# Fitting a helical minibinder to a helix-turn-helix regulator

The site on this helix-turn-helix transcriptional regulator posed a problem of mixed chemistry. Its helices displayed leucine, phenylalanine, methionine and small alanines among glutamines and charged residues. A binder had to cover the nonpolar surface while leaving the polar groups either a partner or access to water.

Target sequence: MTEGPARNGNLLGSFIRAQRQMANLSLRELSALTEISNPYLSQIERGLSEPSARVLKSIAQALNLSAEALFAQAGLMPESPPRDDNSTETAIRTDSRLSESQKLALLAVYRSYVAAGDHRDNDGRAEP

The starting minibinder, 76 residues long: SAILEREIARLQQKIQANQQQIQIKQKQLAMFQAKGPGSEDVIEALKSMIRHLKRFNRAYRRELKAVQKELRRLNQ

Predicted structure:
Amino acid sequence: MTEGPARNGNLLGSFIRAQRQMANLSLRELSALTEISNPYLSQIERGLSEPSARVLKSIAQALNLSAEALFAQAGLMPESPPRDDNSTETAIRTDSRLSESQKLALLAVYRSYVAAGDHRDNDGRAEP
Amino acid sequence: SAILEREIARLQQKIQANQQQIQIKQKQLAMFQAKGPGSEDVIEALKSMIRHLKRFNRAYRRELKAVQKELRRLNQ
Repeated sequence: MTEGPARNGNLLGSFIRAQRQMANLSLRELSALTEISNPYLSQIERGLSEPSARVLKSIAQALNLSAEALFAQAGLMPESPPRDDNSTETAIRTDSRLSESQKLALLAVYRSYVAAGDHRDNDGRAEP
Repeated sequence: SAILEREIARLQQKIQANQQQIQIKQKQLAMFQAKGPGSEDVIEALKSMIRHLKRFNRAYRRELKAVQKELRRLNQ
């Protein structure tokens, strides 16, 4: 009966261990590839430590895993953005001046720009 | 437009990469399920990972259709 909160930490750690073992990597080798200490990786695999996004990204790259899916598994990424909680997306979806296809295209472009938003830092210049 | 064409290519690449990962994880899932008791946590994590990948691809496909429709409209 392995249910409840400890199960989420065990699921991520057990998954990472299985993926490492299928890649024929020792903890020492994964430690070298990720530059994460062997004891810390061991703690992560045992569910004793919750890794940061930076650590998970390094592990995903070393094991050829989808980083976004691994983040979602770890609870570091929302499973989907709430439609009604995003005021900009809500404004687009409810704009009677736009067709449904125009609304969806604008949402796709908007999400693309927001994901690249660090390109628009202090100089205020928009990037394509 | 060039922005819409780039977004189509980006979405297509994401969908293809995720589909390949789903296929890999489905094969891994079948392998652990055939091993019998002792792999329950890995099986659950694999099922959850496949669910996340499928959800992301469903959203990407919806976006792809919308961008393609708008590009066709603009090219008329």

All structures and outcomes were computed rather than measured, with each effect inferred by comparing predicted interfaces. Each variant was made from, and compared with, the current lead, meaning the best design up to that point. Edits always refer to the binder.

## 1. E70I

E70I was expected to leave affinity about the same, and was not kept. On binder helix 2, isoleucine lay against target Ala105 as glutamate had. The binder shifted and its Glu63 lost a salt bridge to target Arg111, suggesting that neither this bridge nor the charge at position 70 was essential.

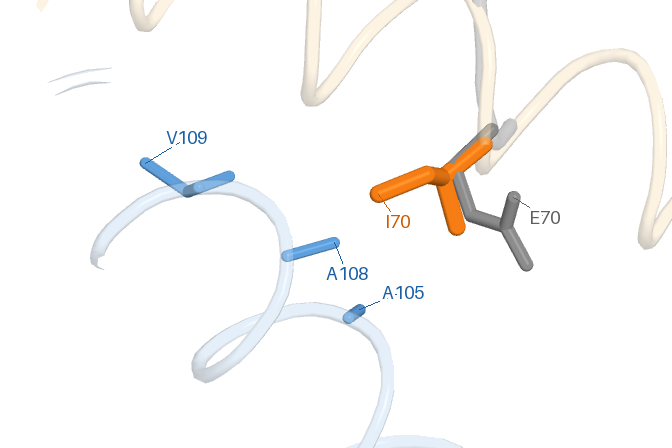
E70I near target Ala105, Ala108 and Val109, with the old binder laid onto the new pose (old side chain gray, new orange, target residues blue). In every panel, a dashed line is a polar contact in that particular model; the description keeps to bonds found in a majority of the models.

## 2. I3Y

I3Y was expected to reduce affinity and was dropped. Ile3, early in binder helix 1, had only grazed target Tyr113. With tyrosine there, the binder could not be placed reliably. The larger ring may have fitted poorly, but so faint an original contact explained little.

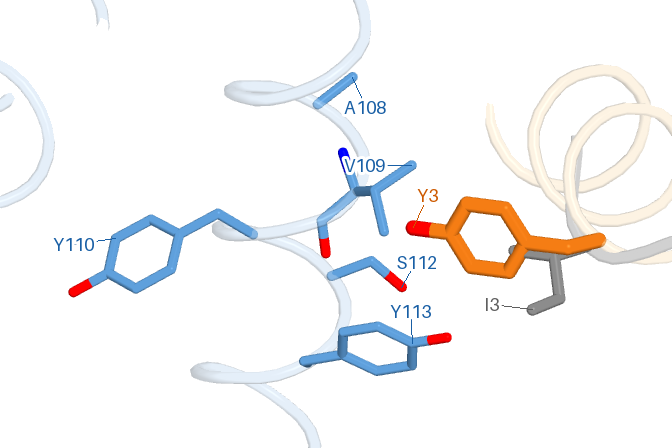
I3Y laid onto the earlier pose, near target Val109, Ser112 and Tyr113.

## 3. E44D/H52E

Reduced affinity was predicted for E44D/H52E, so the current lead stayed. On binder helix 2, Glu44 had rested against target Leu11, and His52 against target Ala72 and Gln73. The variant had no dependable binding geometry. Shortening one side chain or replacing the other's ring with an acid could each have cost packing.

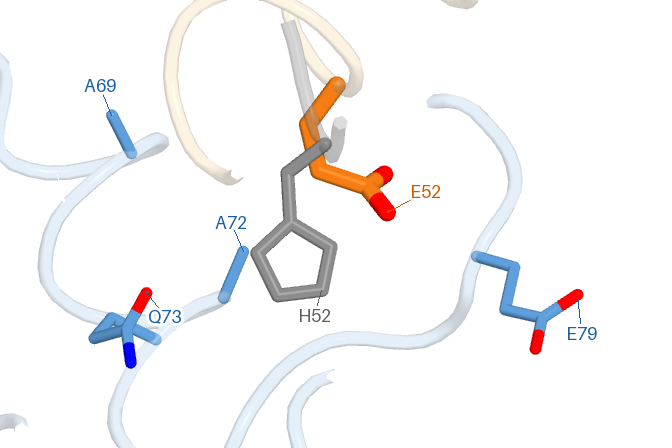
H52E beside target Ala69, Ala72, Gln73 and Glu79.

## 4. E7Y

The edit E7Y was expected to reduce affinity and was set aside. Glu7 of binder helix 1 had brushed target Ala108 and Ser112. Exchanging its charge for an aromatic ring left the docking uncertain, for reasons these light contacts did not reveal.

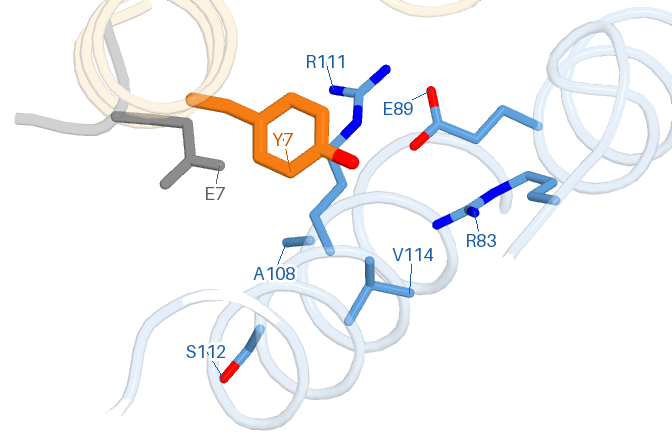
E7Y with target residues including Ala108, Arg111 and Ser112.

## 5. Q28Y

With Q28Y, predicted affinity fell, and glutamine was retained. Gln28 of binder helix 1 had hydrogen-bonded to target Gln19 while lying against target Met22. No convincing complex emerged with tyrosine. A flexible amide can serve polar and nonpolar neighbors together, which a rigid phenol probably could not do here.

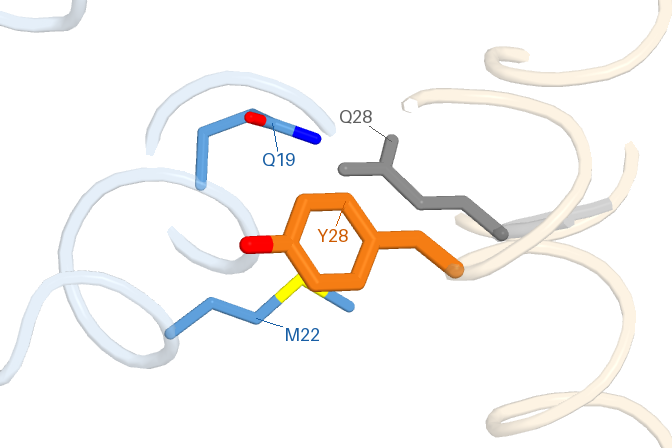
Q28Y beside target Gln19 and Met22.

## 6. K14A

K14A was expected to reduce affinity and went no further. Lys14 of binder helix 1 had only just reached target Glu68, and the alanine variant's placement was unresolved. Opposite charges attract even without close packing, so the lysine may have contributed more than its marginal contact suggested.

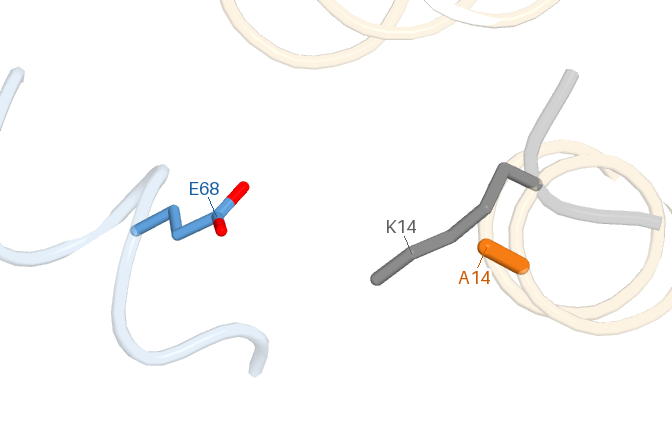
K14A near target Glu68.

## 7. K14Q/H52Y

Together, K14Q/H52Y lowered predicted affinity, and neither edit was adopted. The binder lost its positive charge near target Glu68 and carried a larger ring where His52 had met target Ala72 and Gln73. No trustworthy arrangement was found. Since removing Lys14 had already been unfavorable alone, tyrosine could not be singled out as the cause.

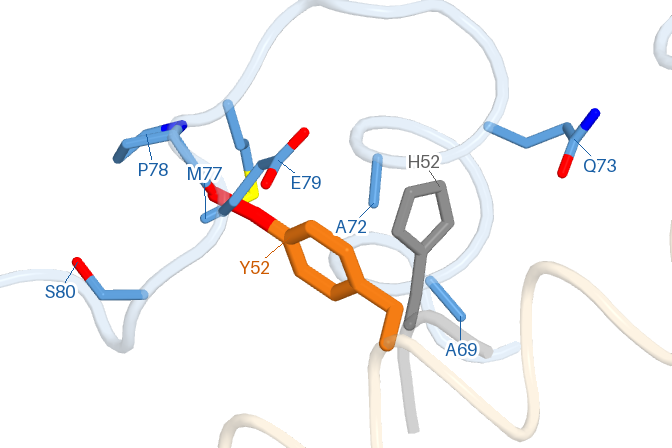
H52Y with target residues including Ala72, Gln73 and Glu79.

## 8. R51K/L53A

The pair R51K/L53A was expected to reduce affinity, leaving the starting design as the current lead. On binder helix 2, Arg51 had lacked a consistent partner, whereas Leu53 had covered target Ala69. The variant docked without confidence. Loss of leucine's nonpolar bulk seemed the likelier cause, although the edits were not separated.

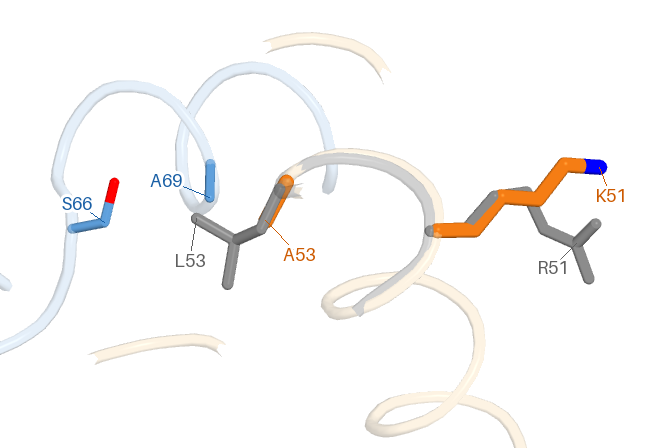
L53A and R51K laid onto the earlier pose, with target Ser66 and Ala69.

## 9. Q21E/H52F

Q21E/H52F was expected to enhance affinity, and this variant became the current lead. On binder helix 1, Gln21 had skimmed target Asn64 and Leu65. Glu21 instead settled against Leu65 and Ser66 of that target loop and hydrogen-bonded to the Ser66 backbone, a role suited to a carboxylate. Binder Phe52 kept histidine's contacts with target Ala72 and Gln73 and also reached Glu79.

The binder shifted, giving up the bridge from its Glu63 to target Arg111. Better loop anchoring, a less polar ring over alanine, or both could have explained the gain.

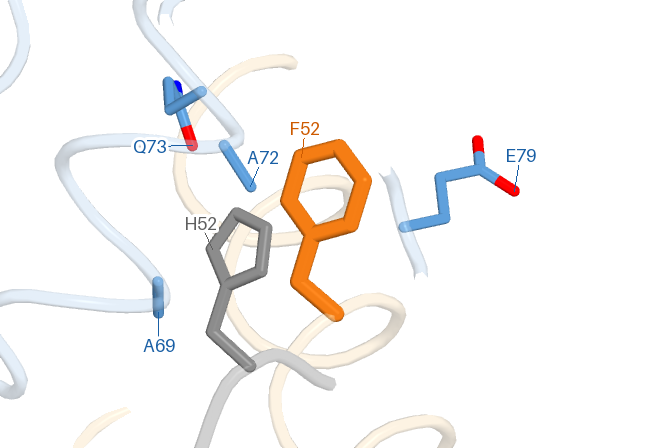
H52F beside target Ala69, Ala72, Gln73 and Glu79.

## 10. E44I/F52Q

A large reduction in affinity was expected from E44I/F52Q, which was discarded. Binder Glu44 had touched target Leu11, and binder Phe52 had spanned target Ala72, Gln73 and Glu79. The new contacts could not be assigned reliably. Losing the ring's broad face was a plausible cause, but the branched, uncharged residue at 44 may also have mattered.

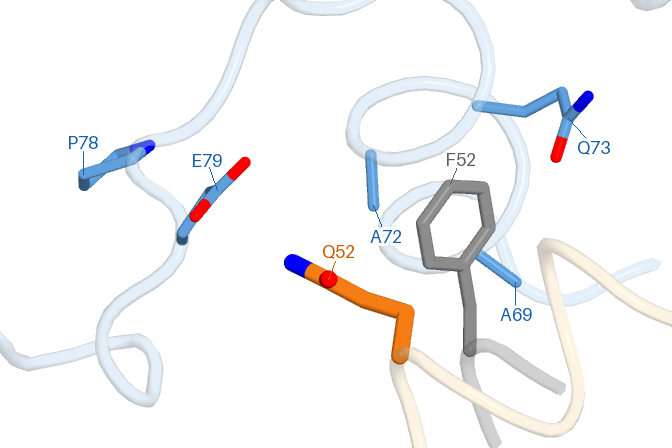
F52Q with target residues including Ala72, Gln73 and Glu79.

## 11. N18F/E70S

N18F/E70S was expected to reduce affinity sharply and was not kept. Asn18 of binder helix 1 had made no persistent contact, while binder Glu70 had sat near the like-charged target Glu100. Serine should have eased that repulsion, yet the complex became uncertain. Position 70 had earlier tolerated isoleucine, so suspicion fell tentatively on the bulky Phe18.

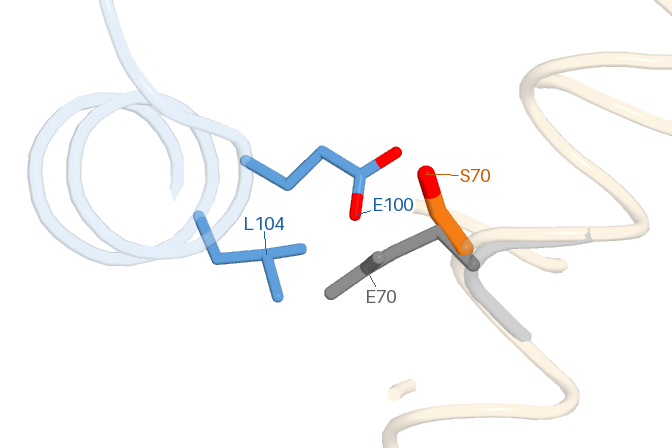
E70S laid onto the earlier pose, near target Glu100 and Leu104.

## 12. E21Q/E63I

For E21Q/E63I, predicted affinity dropped steeply, and the current lead stood. Binder Glu21 had held target Leu65 and Ser66, whereas Glu63 on binder helix 2 no longer had a regular partner. The variant found no well-defined placement. Glutamine may have been a poorer acceptor for the backbone hydrogen bond, though a cost from Ile63 could not be excluded.

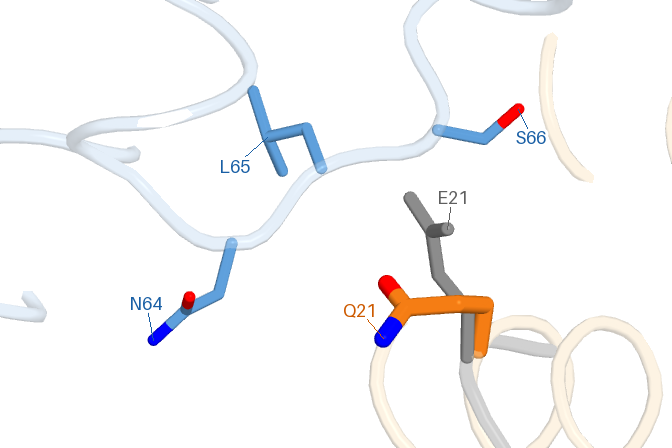
E21Q laid onto the earlier pose, beside target Asn64, Leu65 and Ser66.

## 13. L53F

L53F was expected to reduce affinity, so leucine stayed. Binder Leu53 had contacted target Ala69, and phenylalanine reached Ser66 as well. However, the binder moved, and its Glu21 lost both its packing and its hydrogen bond at the target loop. The larger ring apparently displaced a more valuable interaction.

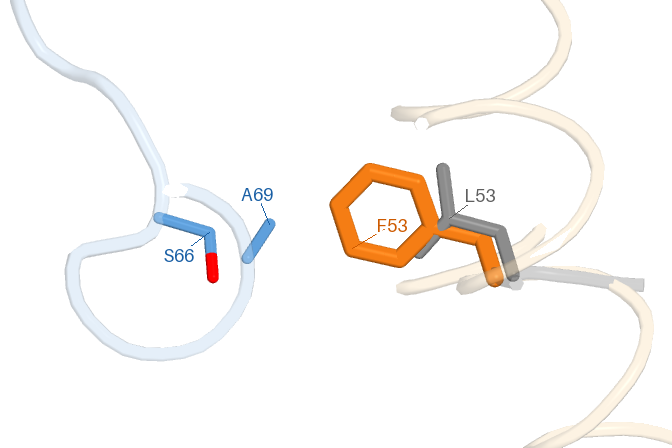
L53F near target Ser66 and Ala69, with the old binder laid onto the new pose.

## 14. E63H

Affinity was predicted to decline with E63H, which was rejected. Unlike the unpartnered glutamate, binder His63 leaned on target Ala108, and a shift brought binder Ile3 against target Tyr113. These added contacts did not explain the decline, but showed that touching more of the target need not help.

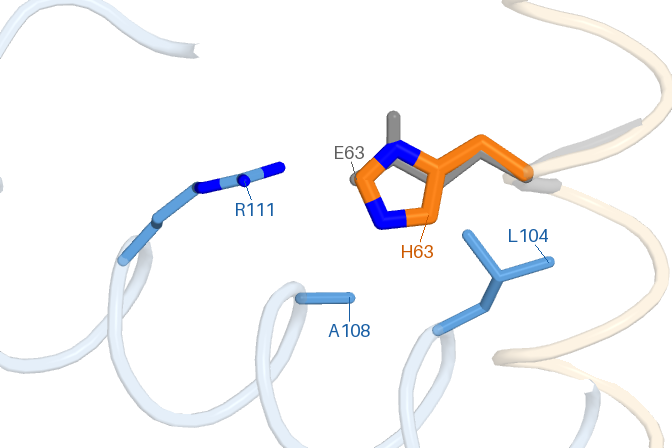
E63H near target Leu104, Ala108 and Arg111, with the old binder laid onto the new pose.

## 15. D41L

D41L was expected to reduce affinity and was left behind. Asp41 of binder helix 2 had lain against target Leu11. Although leucine might seem a natural match, the variant gave no credible docking. The short acid may have better suited the polar surroundings, which included target Arg7 and Asn10.

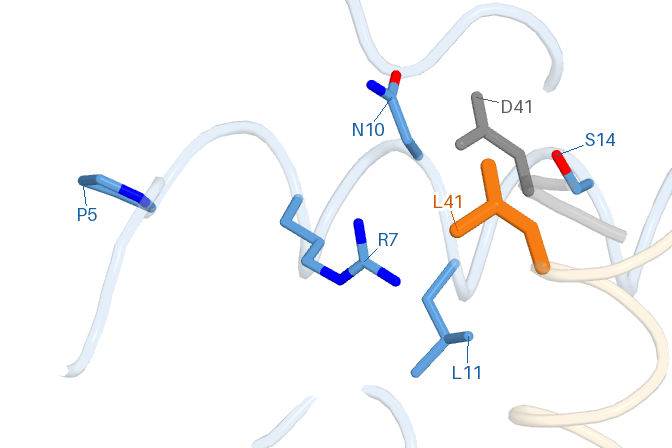
D41L with target residues including Arg7, Asn10, Leu11 and Ser14.

## 16. I3L

I3L left predicted affinity essentially unchanged and was not carried forward. In the current lead, binder Ile3 touched target Leu107 and Ala108, whereas leucine met Val109. One nonpolar contact seemed to substitute for another.

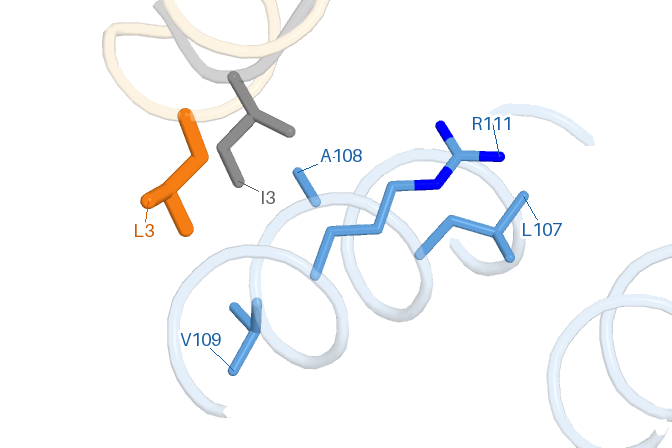
I3L beside target Leu107, Ala108, Val109 and Arg111.

## 17. K25H

K25H was expected to enhance affinity greatly, and the variant became the current lead. On binder helix 1, both lysine and histidine lay against target Phe15. The pose adjusted: binder Met49 regained contact with target Gln73, while binder Glu21 stopped packing against target Ser66 and binder Met31 left target Met22. A compact, mostly neutral ring may have suited the phenylalanine better than a flexible, charged chain that is costly to bury.

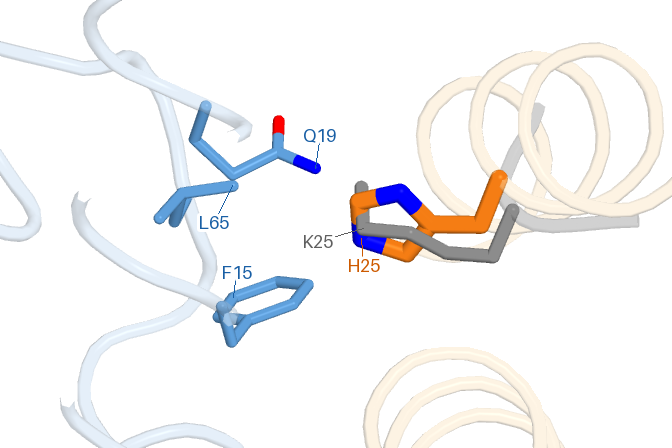
K25H beside target Phe15, Gln19 and Leu65.

## The resulting design

The best design overall carried Q21E/K25H/H52F, and its predicted affinity was far above that of the start.

Final sequence: SAILEREIARLQQKIQANQQEIQIHQKQLAMFQAKGPGSEDVIEALKSMIRFLKRFNRAYRRELKAVQKELRRLNQ

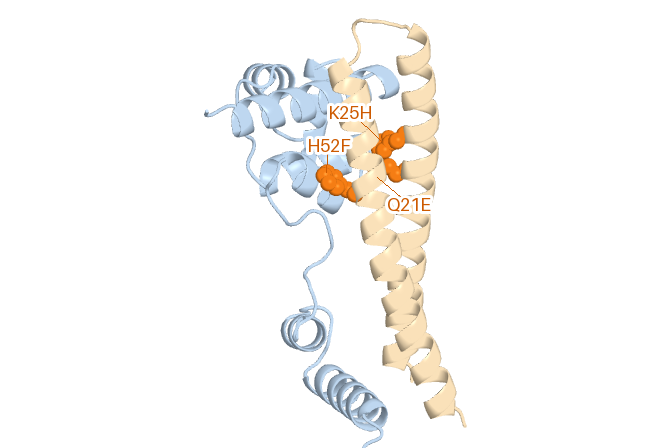
The whole final complex, with the target pale blue, the binder pale orange and side chains differing from the start as orange spheres.

## What this target wants from a binder

The predictions favored a nonpolar core on binder helix 2. In the confidently modelled final interface, Val42, Ala45, Leu46 and Met49 covered the target surface around Leu11, Phe15 and Ala18, while Met49, Phe52, Leu53 and Phe56 surrounded target Ala69. Binder helix 1 added His25 against target Phe15 and Phe32 against target Met22. Histidine at 25 was the only gain traced to a single edit, and much of the core was never varied.

Around the core, the favored design matched polar groups. Binder Glu21 hydrogen-bonded to the target's Ser66 backbone, and binder Gln28, Ser48 and Tyr60 to target Gln19, Gln73 and Glu68, respectively. Binder Glu44 and Arg55 formed salt bridges with target Arg7 and Glu79.

The predictions favored keeping binder Glu21 and Phe52 together, along with lysine at 14, a short acid at 41 and medium-sized leucine at 53. They disfavored tyrosine at 3, 7 or 28, histidine at 63, and extra bulk at 53 that came at the expense of the loop hydrogen bond.